# Designing a minibinder against a bacterial tRNA methyltransferase

The target is a putative bacterial tRNA (cytidine(34)-2'-O)-methyltransferase.

Target sequence: MMNIVLYEPEIPANTGNIGRTCAATGTKLHLIEPLGFHLDEKSIKRAGMDYWKEVNVQRYMSFQDFLKKNDTAEIYMATTKAKYIYTEVSYHKDAYIMFGKESGGIPEELLVEYEEKCIRIPMLDNIRSLNLSNSVSIVLFEALRQQNFKNMKLEGKLHRLHWKD

Starting binder sequence: NEEEEEFQEELFQITMEAMREINEIILELKENGASEKAIQAAKNIYEELQDIIDLIRDDDFIEKLFKAVQ

Predicted structure:
């Protein structure tokens, strides 16, 4: 089972979109507090997080609390500062892929501890970063691709018509 | 404007830092066997700081506050 870890997420719409992606892929979502938004039912509805009840989510009071509760986790860290492209690493079957806060990413103190596990999405020189939910989807689906999309529906059908085959 | 946006971001980050500090206190309380009443009081402070985040995201509130501290 894949795992997405959000380090101190700040924008509720991004976390909601990531939650929907996690629910659609059977991925567990890990939220490291503090969160820049409430997760009560009123706040979830106001933020448009319509899939939140379907999300397998766990909260942690700090990064160290996360490590204590997941002491065998194989952790990869997504950062524009990494020296490896996200396709250059082999993701563990139960990998934990961590993404940083929208305003500043993952603290460099954590990144240096995981130097060989840091990965980046290639971008043009003049671009600072992608939206957090887009970055999560890109890296998660590469990790799922390496598993040949096991247990996922690989073929679709038209609603009204039929594929010519 | 850009100055108001920078002021808003600074308040947001200060508030997020305070929430982080409260969570460290909660973890210490739990490890030291503090009462559930003490732990709940600290959790209530965390939630009050999240309410402050809602105010910080209100552009009208930020505009008034920014002008008041000029």
């Amino acid at each position: 089972m894949m795992n997405i870890v959000l380090y101190e997420p700040e924008i509720p719409a991004n976390t909601g979109n990531i939650g929907r992606t996690c629910a659609a892929t059977g991925t567990k979502l890990h939220l490291i507090e503090p969160l820049g938004f409430h997760l009560d039912e009123k706040s979830i509805k106001r933020a448009g997080m319509d899939y939140w009840k379907e999300v397998n989510v766990q909260r942690y009071m700090s990064f160290q609390d996360f490590l204590k509760k997941n002491d065998t986790a194989e952790i990869y860290m997504a950062t524009t500062k990494a020296k490896y492209i996200y396709t250059e690493v082999s993701y563990h079957k139960d990998a934990y892929i961590m993404f940083g806060k929208e305003s500043g990413g993952i603290p460099e103190e954590l990144l240096v501890e995981y130097e060989e596990k840091c990965i980046r999405i290639p971008m043009l020189d003049n671009i600072r970063s992608l939206n957090l939910s887009n970055s999560v989807s890109i890296v998660l689906f590469e990790a799922l691709r390496q598993q040949n999309f096991k247990n996922m529906k690989l073929e679709g059908k038209l609603h009204r018509l039929h594929w010519k085959d | 404007n850009e100055e108001e946006e920078e002021f808003q971001e600074e308040l947001f980050q200060i508030t997020m830092e305070a929430m982080r500090e409260i969570n460290e206190i909660i973890l210490e309380l739990k490890e030291n066997g503090a009462s559930e009443k003490a732990i709940q009081a600290a959790k209530n402070i965390y939630e009050e700081l999240q309410d402050i985040i809602d105010l910080i995201r209100d552009d009208d509130f930020i505009e008034k506050l920014f002008k008041a501290v000029q």

All structures and binding outcomes here are computed predictions, and none has been measured.

## Design 1

Q: With the starting binder as the running best, how would you characterise the effect of mutating its glutamate 4 to lysine and methionine 16 to leucine?

A: Predicted binding is greatly impaired. Binder Glu4 has no stable contact, but Met16, also on helix 1, rests against target Pro34, Leu35 and Gly36. The mutant cannot be placed reliably on the target. Branched leucine may fit this loop less well than flexible methionine, though the charge reversal could also matter.

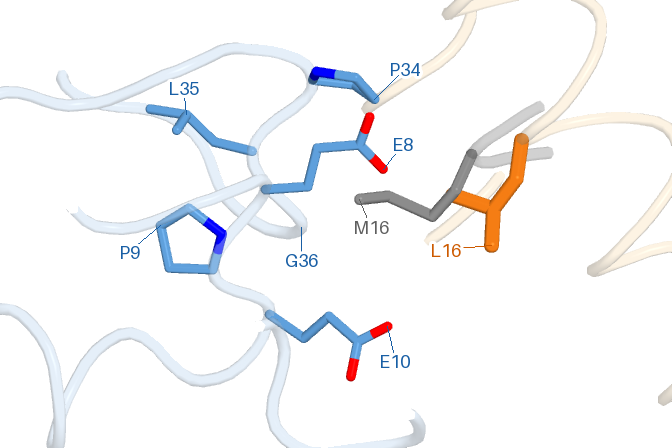
Methionine 16 to leucine, with the old side chain gray, the new one orange and target residues, including Pro34, Leu35 and Gly36, blue. Throughout, dashed lines are the polar contacts of just the one model drawn; some don't hold up in repeat predictions, and the text doesn't count them.

## Design 2

Q: Are methionine 16 to phenylalanine, tyrosine 46 to leucine and glutamine 50 to serine likely to strengthen binding?

A: No, they are predicted to weaken it severely. On binder helix 2, Tyr46 hydrogen-bonds to the backbone of target Leu35, and Gln50 to the Leu35 and Phe37 backbone and to His38. Leucine's side chain cannot form such bonds and serine has less reach, while phenylalanine may crowd the loop. No trustworthy complex emerges to separate these effects.

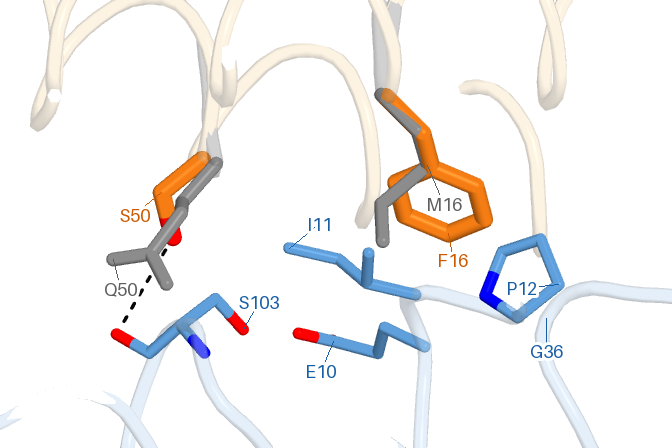
Methionine 16 to phenylalanine and glutamine 50 to serine, with target Glu10, Gly36 and Ser103.

## Design 3

Q: Where does a design with phenylalanine 12 to methionine, glutamine 50 to arginine and isoleucine 53 to methionine stand against the running best?

A: About level in predicted binding, so it is not kept. Binder Met12 loses Phe12's packing against target Glu10 and Gly36, but Met53 now covers those residues. Arg50 keeps a hydrogen bond to the target's Leu35 backbone and gains a salt bridge to Glu33, while sitting near the like-charged target Arg59. Binder Asn23 loses its own bond to Glu33. Gains and losses plausibly cancel.

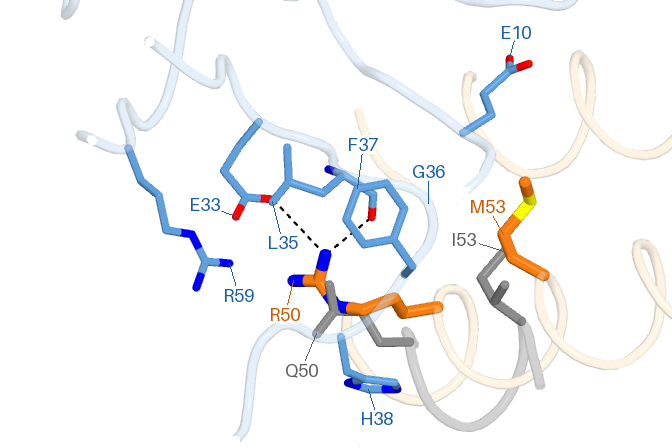
Glutamine 50 to arginine and isoleucine 53 to methionine, with target Glu10, Glu33, Gly36 and Arg59.

## Design 4

Q: Which way does affinity move with tyrosine 46 to arginine and glutamate 47 to serine?

A: Sharply downward, in the prediction. Binder Tyr46 lies against target Pro34 while bonding to the Leu35 backbone, whereas Glu47 only grazes target His38. The mutant has no dependable binding position. Aromatic rings pack well against proline, so losing the tyrosine is the likelier cause.

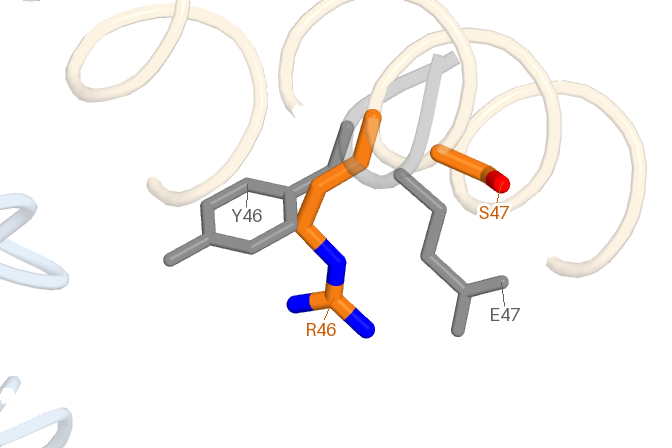
Tyrosine 46 to arginine and glutamate 47 to serine, with no target residue near enough to draw.

## Design 5

Q: What is the binding outcome of methionine 16 to valine and methionine 19 to alanine?

A: Modelled binding is badly impaired. Both binder methionines press against target Pro34, and with the shorter replacements the arrangement of the complex becomes uncertain. Trimming both at once may leave too little nonpolar surface around the proline, but neither mutation can be blamed alone.

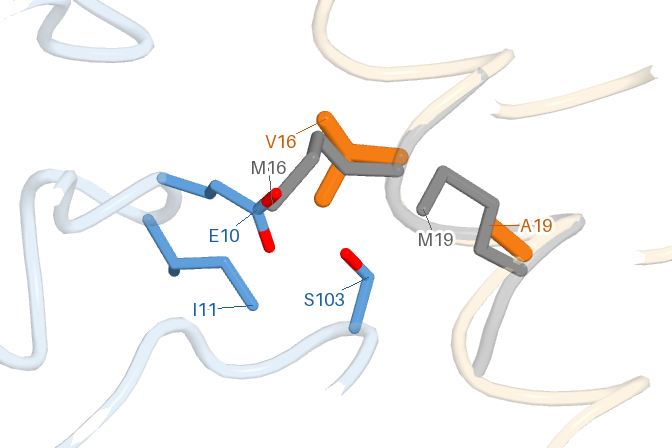
Methionine 16 to valine and methionine 19 to alanine, with target Glu10, Ile11 and Ser103.

## Design 6

Q: Is pairing methionine 19 to alanine with arginine 57 to glutamine likely to strengthen binding?

A: No, much weaker binding is expected. Binder Met19 touches target Pro34, and Arg57 on helix 2 hydrogen-bonds to the backbone of target Glu10 and Gly36. The new contacts cannot be assigned with confidence. Glutamine can also donate hydrogen bonds, but it may be too short to bridge these target loops as arginine does.

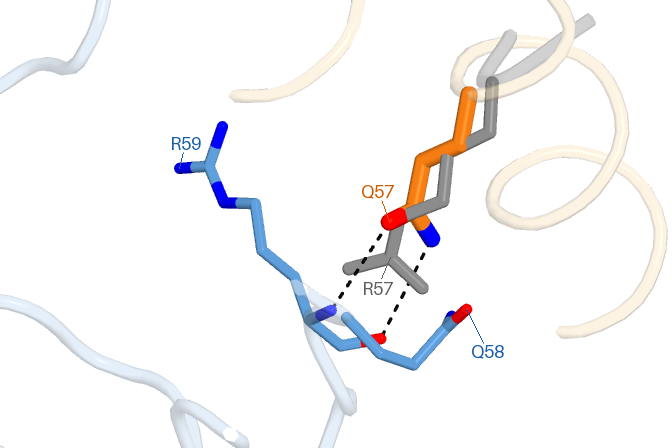
Arginine 57 to glutamine, with target Gln58 and Arg59.

## Design 7

Q: Where do methionine 16 to leucine, glutamate 48 to aspartate and arginine 57 to glycine leave the binder relative to the running best?

A: Far behind in predicted binding. Binder Glu48 has no lasting target contact, so suspicion falls on Met16's packing and Arg57's hydrogen bonds. Glycine removes the side chain altogether and tends to destabilise a helix. There is no reliable model of the complex against which to check this reading.

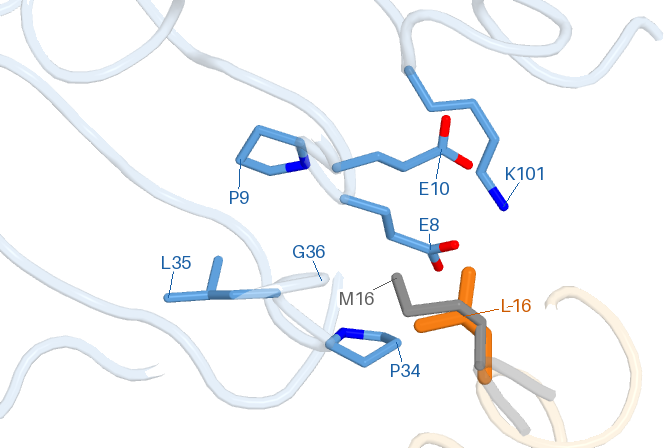
Methionine 16 to leucine, with target Glu8, Glu10, Pro34 and Lys101.

## Design 8

Q: In which direction do methionine 19 to alanine and asparagine 32 to alanine move affinity?

A: Computed affinity moves steeply downward. Binder Met19 contacts target Pro34, Asn32 has no consistent partner, and the mutant finds no convincing placement. Reduced packing is one possibility, but Asn32 could matter to the binder's own fold, so the contacts leave the cause open.

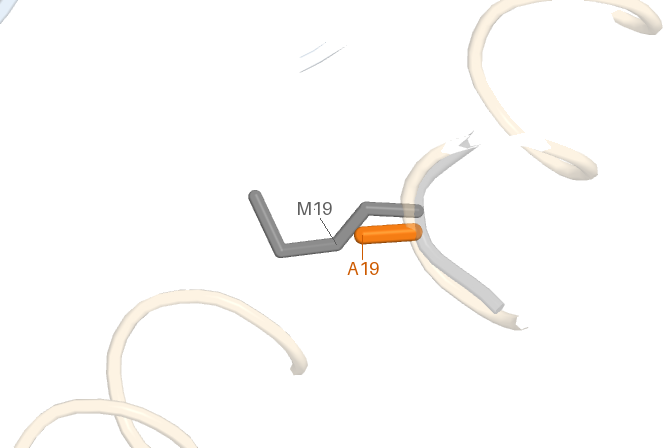
Methionine 19 to alanine, with no target residue close enough to show.

## Design 9

Q: How would you describe binding after methionine 16 to leucine and arginine 57 to glutamine?

A: Strongly impaired, by prediction. Binder Met16 and Arg57 reach target Gly36 from different helices, one by packing and the other by hydrogen bonding. With both replaced, the binder's position is unclear. Even substitutions that stay nonpolar or polar may miss the shape and reach this loop requires.

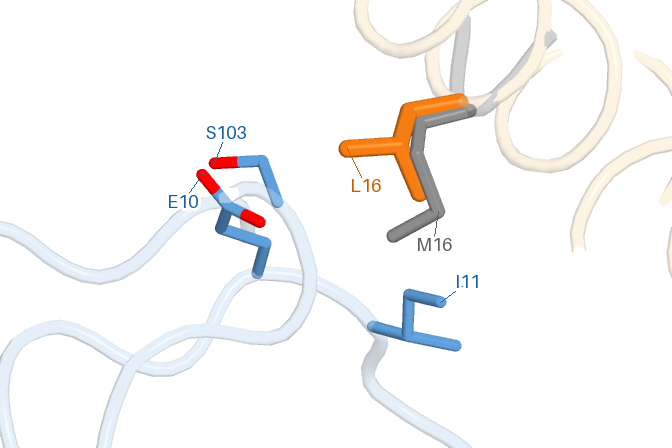
Methionine 16 to leucine, with target Glu10, Ile11 and Ser103.

## Design 10

Q: Are tyrosine 46 to phenylalanine and glutamate 47 to aspartate likely to tighten binding?

A: No, the prediction is far weaker binding. Phenylalanine retains the ring that binder Tyr46 sets against target Pro34, but lacks the hydroxyl for bonding to the Leu35 backbone. That loss may be why no credible complex forms, although shortening binder Glu47 beside target His38 could contribute.

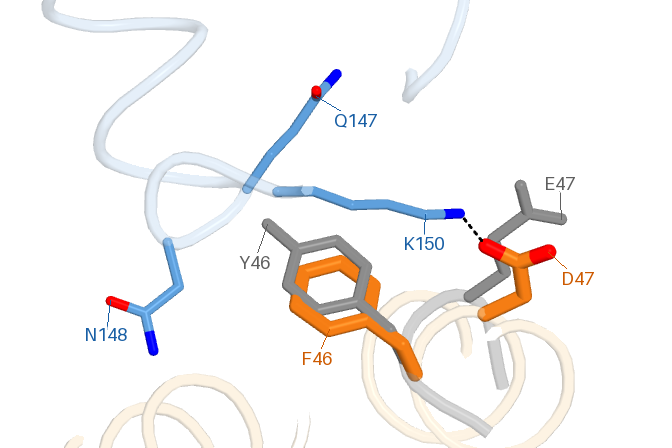
Tyrosine 46 to phenylalanine and glutamate 47 to aspartate, with target Gln147, Asn148 and Lys150.

## Design 11

Q: How does a design with glutamate 9 to aspartate and glutamate 47 to aspartate compare with the running best?

A: It is predicted to fall far behind. Binder Glu9 and Glu47 merely brush target Ser103 and His38, respectively, yet the mutant has no well-defined placement. The contacts do not explain this. Aspartate favors helices less than glutamate does, so putting one in each of these helices might unsettle the binder.

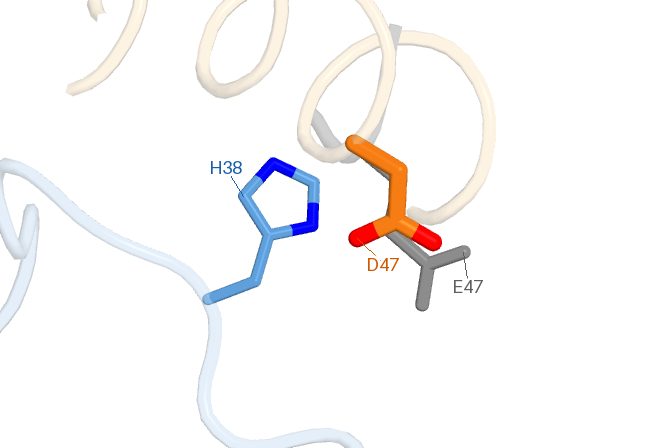
Glutamate 47 to aspartate, with target His38.

## Design 12

Q: Where does affinity go with asparagine 23 to arginine, leucine 27 to asparagine and glutamine 50 to serine?

A: A long way down, as modelled. Binder Arg23 forms a salt bridge with target Glu33 but gives up Asn23's bond to the Met61 backbone. Asn27 only skims target Met61, where Leu27 packs. Ser50 still holds target His38 but misses the Leu35 and Phe37 backbone, and binder Tyr46 also loses its bond to Leu35. The salt bridge apparently cannot repay these losses.

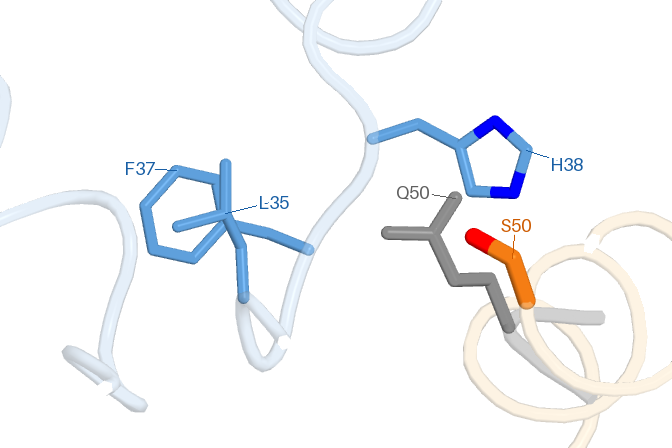
Glutamine 50 to serine, with target Leu35, Phe37 and His38.

## Design 13

Q: How would you characterise the outcome of glutamate 47 to serine and aspartate 54 to glutamate?

A: Predicted binding improves, and both mutations enter the new running best. These helix 2 positions touch target His38 only lightly, before and after, so the contacts offer no clear explanation. Glutamate may stabilise the helix at position 54, or removing a charge at 47 may help, but neither is tested alone.

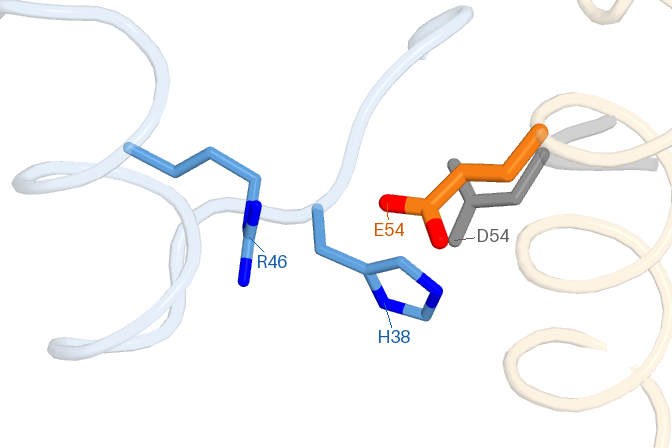
Aspartate 54 to glutamate, with target His38 and Arg46.

## Design 14

Q: Are phenylalanine 12 to tyrosine, arginine 20 to glutamate and glutamine 50 to isoleucine likely to strengthen binding?

A: No, they are expected to weaken it greatly. Binder Phe12 leans on target Glu10, Arg20 forms a salt bridge with target Glu8, and Gln50 bonds to the target loop from Leu35 to His38. The mutant cannot be positioned with confidence. Glu20 probably turns attraction to Glu8 into repulsion, and isoleucine has no polar group to replace glutamine's amide.

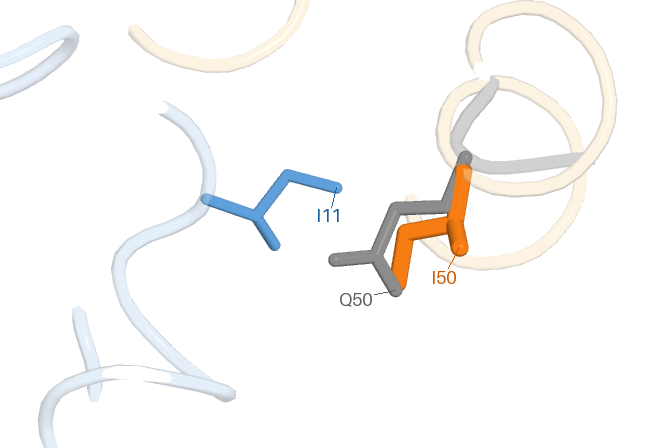
Glutamine 50 to isoleucine, with target Ile11.

## Design 15

Q: Where does a design with methionine 19 to alanine, isoleucine 26 to threonine and isoleucine 53 to methionine stand against the running best?

A: Ahead in predicted binding, so all three mutations carry forward. The new residues keep the old packing partners, target Pro34, Met61 and Gly36 respectively. Elsewhere, binder Met16 trades target Gly36 for Glu8, Tyr46 adds packing against target Glu33, and Glu31 gains a salt bridge to target Lys68.

Smaller side chains at 19 and 26 may let helix 1 settle differently, though no single mutation can take the credit. Ala19 also appears in designs 5, 6 and 8, so a mutation found in poor combinations can still belong in a favorable one.

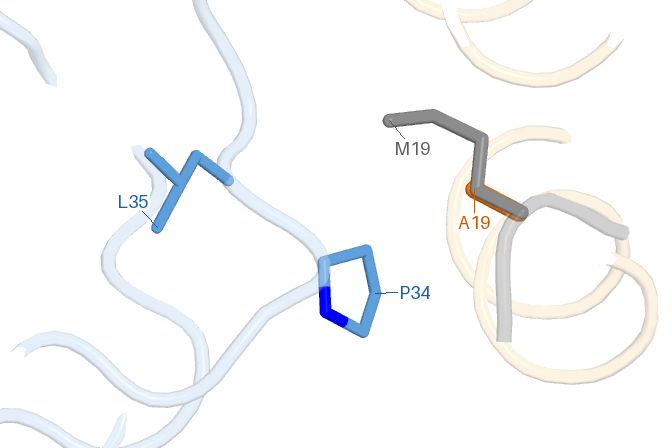
Methionine 19 to alanine, with target Pro34 and Leu35.

## Design 16

Q: Which way do phenylalanine 12 to glutamine, glutamine 50 to serine and arginine 57 to methionine shift affinity?

A: Predicted affinity drops sharply. Binder Gln12 hardly reaches target Glu10, where Phe12 packs. Ser50 touches target His38 without any of Gln50's hydrogen bonds, and Met57 loses Arg57's hold on the target backbone. Binder Gln13 also loses its bonds to target Glu10 and Ser103, suggesting that the polar network loosens beyond the mutated sites.

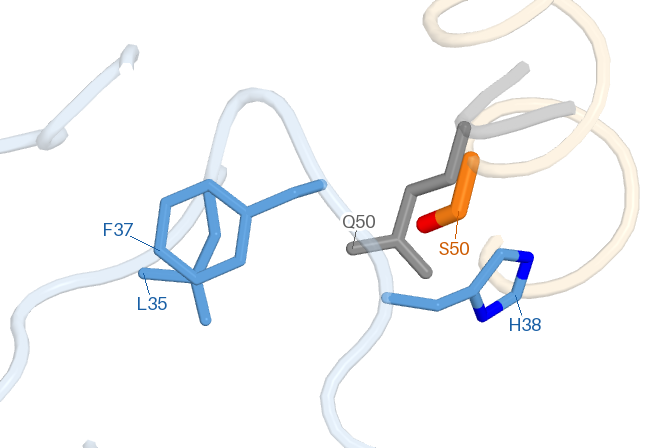
Glutamine 50 to serine, with target Leu35, Phe37 and His38.

## Design 17

Q: What happens to binding with glutamate 31 to tryptophan and glutamine 50 to phenylalanine?

A: Computed binding is heavily impaired. Binder Trp31 forfeits the salt bridge to target Lys68 and finds no stable partner. Phe50 lies against target Phe37 and His38 but makes none of glutamine's hydrogen bonds, and binder Asn23 and Ser47 lose theirs to target Glu33 and His38. Aromatic bulk seems a poor substitute for matched polar groups here.

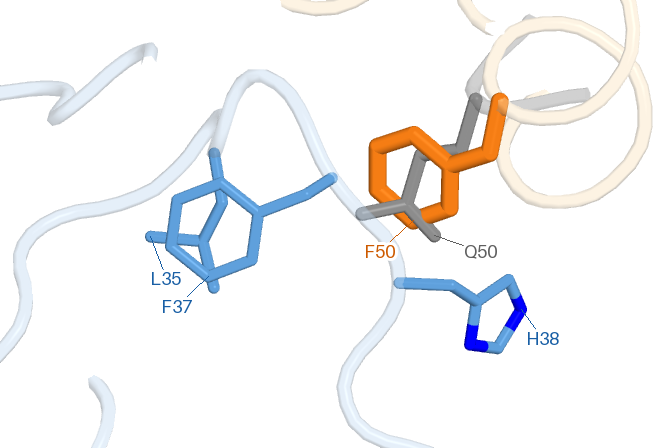
Glutamine 50 to phenylalanine, with target Leu35, Phe37 and His38.

## Design 18

Q: Is combining phenylalanine 12 to tyrosine with asparagine 23 to aspartate likely to strengthen binding?

A: No, modelled binding is much weaker. Binder Asn23 hydrogen-bonds to target Glu33 and the Met61 backbone. Aspartate has a similar shape but lacks the amide donor and would probably repel Glu33. With no dependable structure for the complex, a cost from the added Tyr12 hydroxyl near target Glu10 also remains possible.

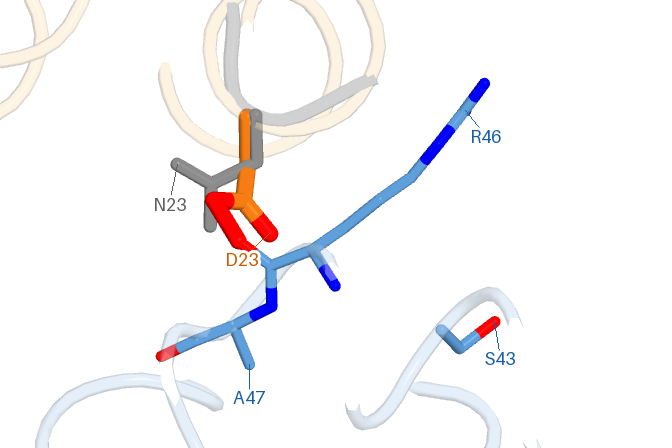
Asparagine 23 to aspartate, with target Ser43, Arg46 and Ala47.

## Design 19

Q: Where do glutamate 9 to phenylalanine, methionine 16 to glutamine and serine 47 to aspartate place the binder relative to the running best?

A: Roughly level in predicted binding, and the running best stays. Binder Phe9 turns a glancing contact with target Ser103 into packing. Gln16 exchanges Met16's packing against target Glu8 and Pro34 for hydrogen bonds to Glu10 and Lys101. Meanwhile, binder Gln13 loses its bond to Glu10, and Asp47 lacks the bond that Ser47's backbone makes to target His38. These trades appear to balance, suggesting that position 16 can be polar if it finds partners.

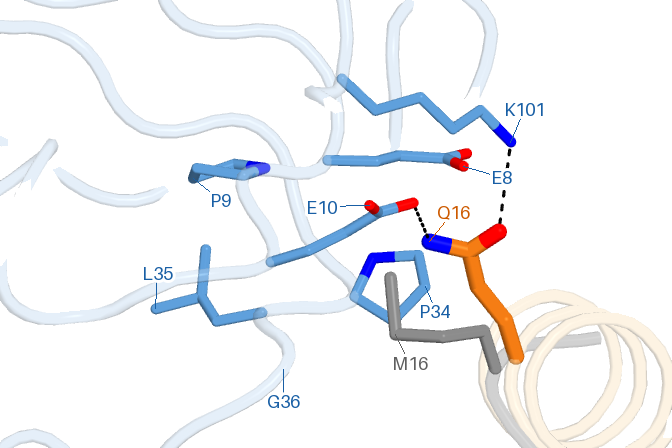
Methionine 16 to glutamine, with target Glu8, Glu10, Pro34 and Lys101.

## The overall best and what the target favors

Design 15 is the overall best, with far stronger predicted binding than the start and a confidently modelled interface. It carries glutamate 47 to serine and aspartate 54 to glutamate from design 13, plus methionine 19 to alanine, isoleucine 26 to threonine and isoleucine 53 to methionine.

Final binder sequence: NEEEEEFQEELFQITMEAAREINEITLELKENGASEKAIQAAKNIYSELQDIMELIRDDDFIEKLFKAVQ

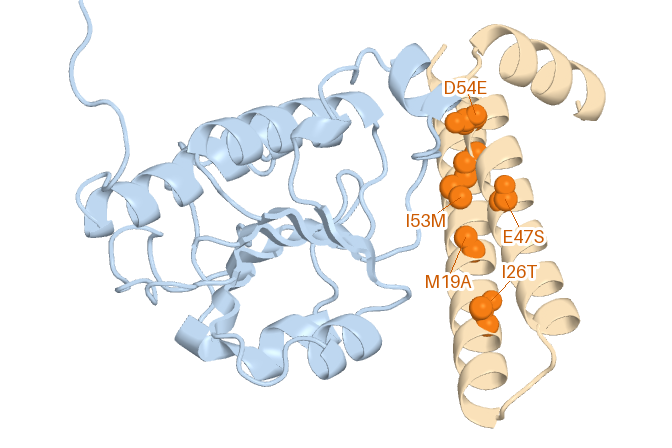
The final complex, with the target pale blue, the binder pale orange and side chains that differ from the start as orange spheres.

The predictions favor a binder that packs around target Pro34 and hydrogen-bonds to the neighbouring loop backbone. On binder helix 2, that means a ring with a hydroxyl at Tyr46 and long hydrogen-bond donors at Gln50 and Arg57. Arginine at 50, which keeps the bond to target Leu35, is the only replacement at these three positions found in a design that holds level. Binder Ser47 and Asp51 add bonds to target His38, and Met53 covers target Gly36.

On helix 1, the predictions favor packing from Phe12 against target Glu10, Met16 against target Pro34 and Leu27 against target Met61, with room for smaller residues at 19 and 26 alongside Met53. They also favor neutral amides at Gln13 and Asn23, facing target Glu10 and Glu33, and complementary charges at Arg20 and Glu31, facing target Glu8 and Lys68.

Because every design combines mutations, the warnings are inferences. The predictions argue against acidic residues at binder positions 20 and 23, short or nonpolar ones at 50, replacing Tyr46 or Arg57, and leucine, valine or phenylalanine at 16, where a flexible side chain such as methionine or glutamine appears to fit best.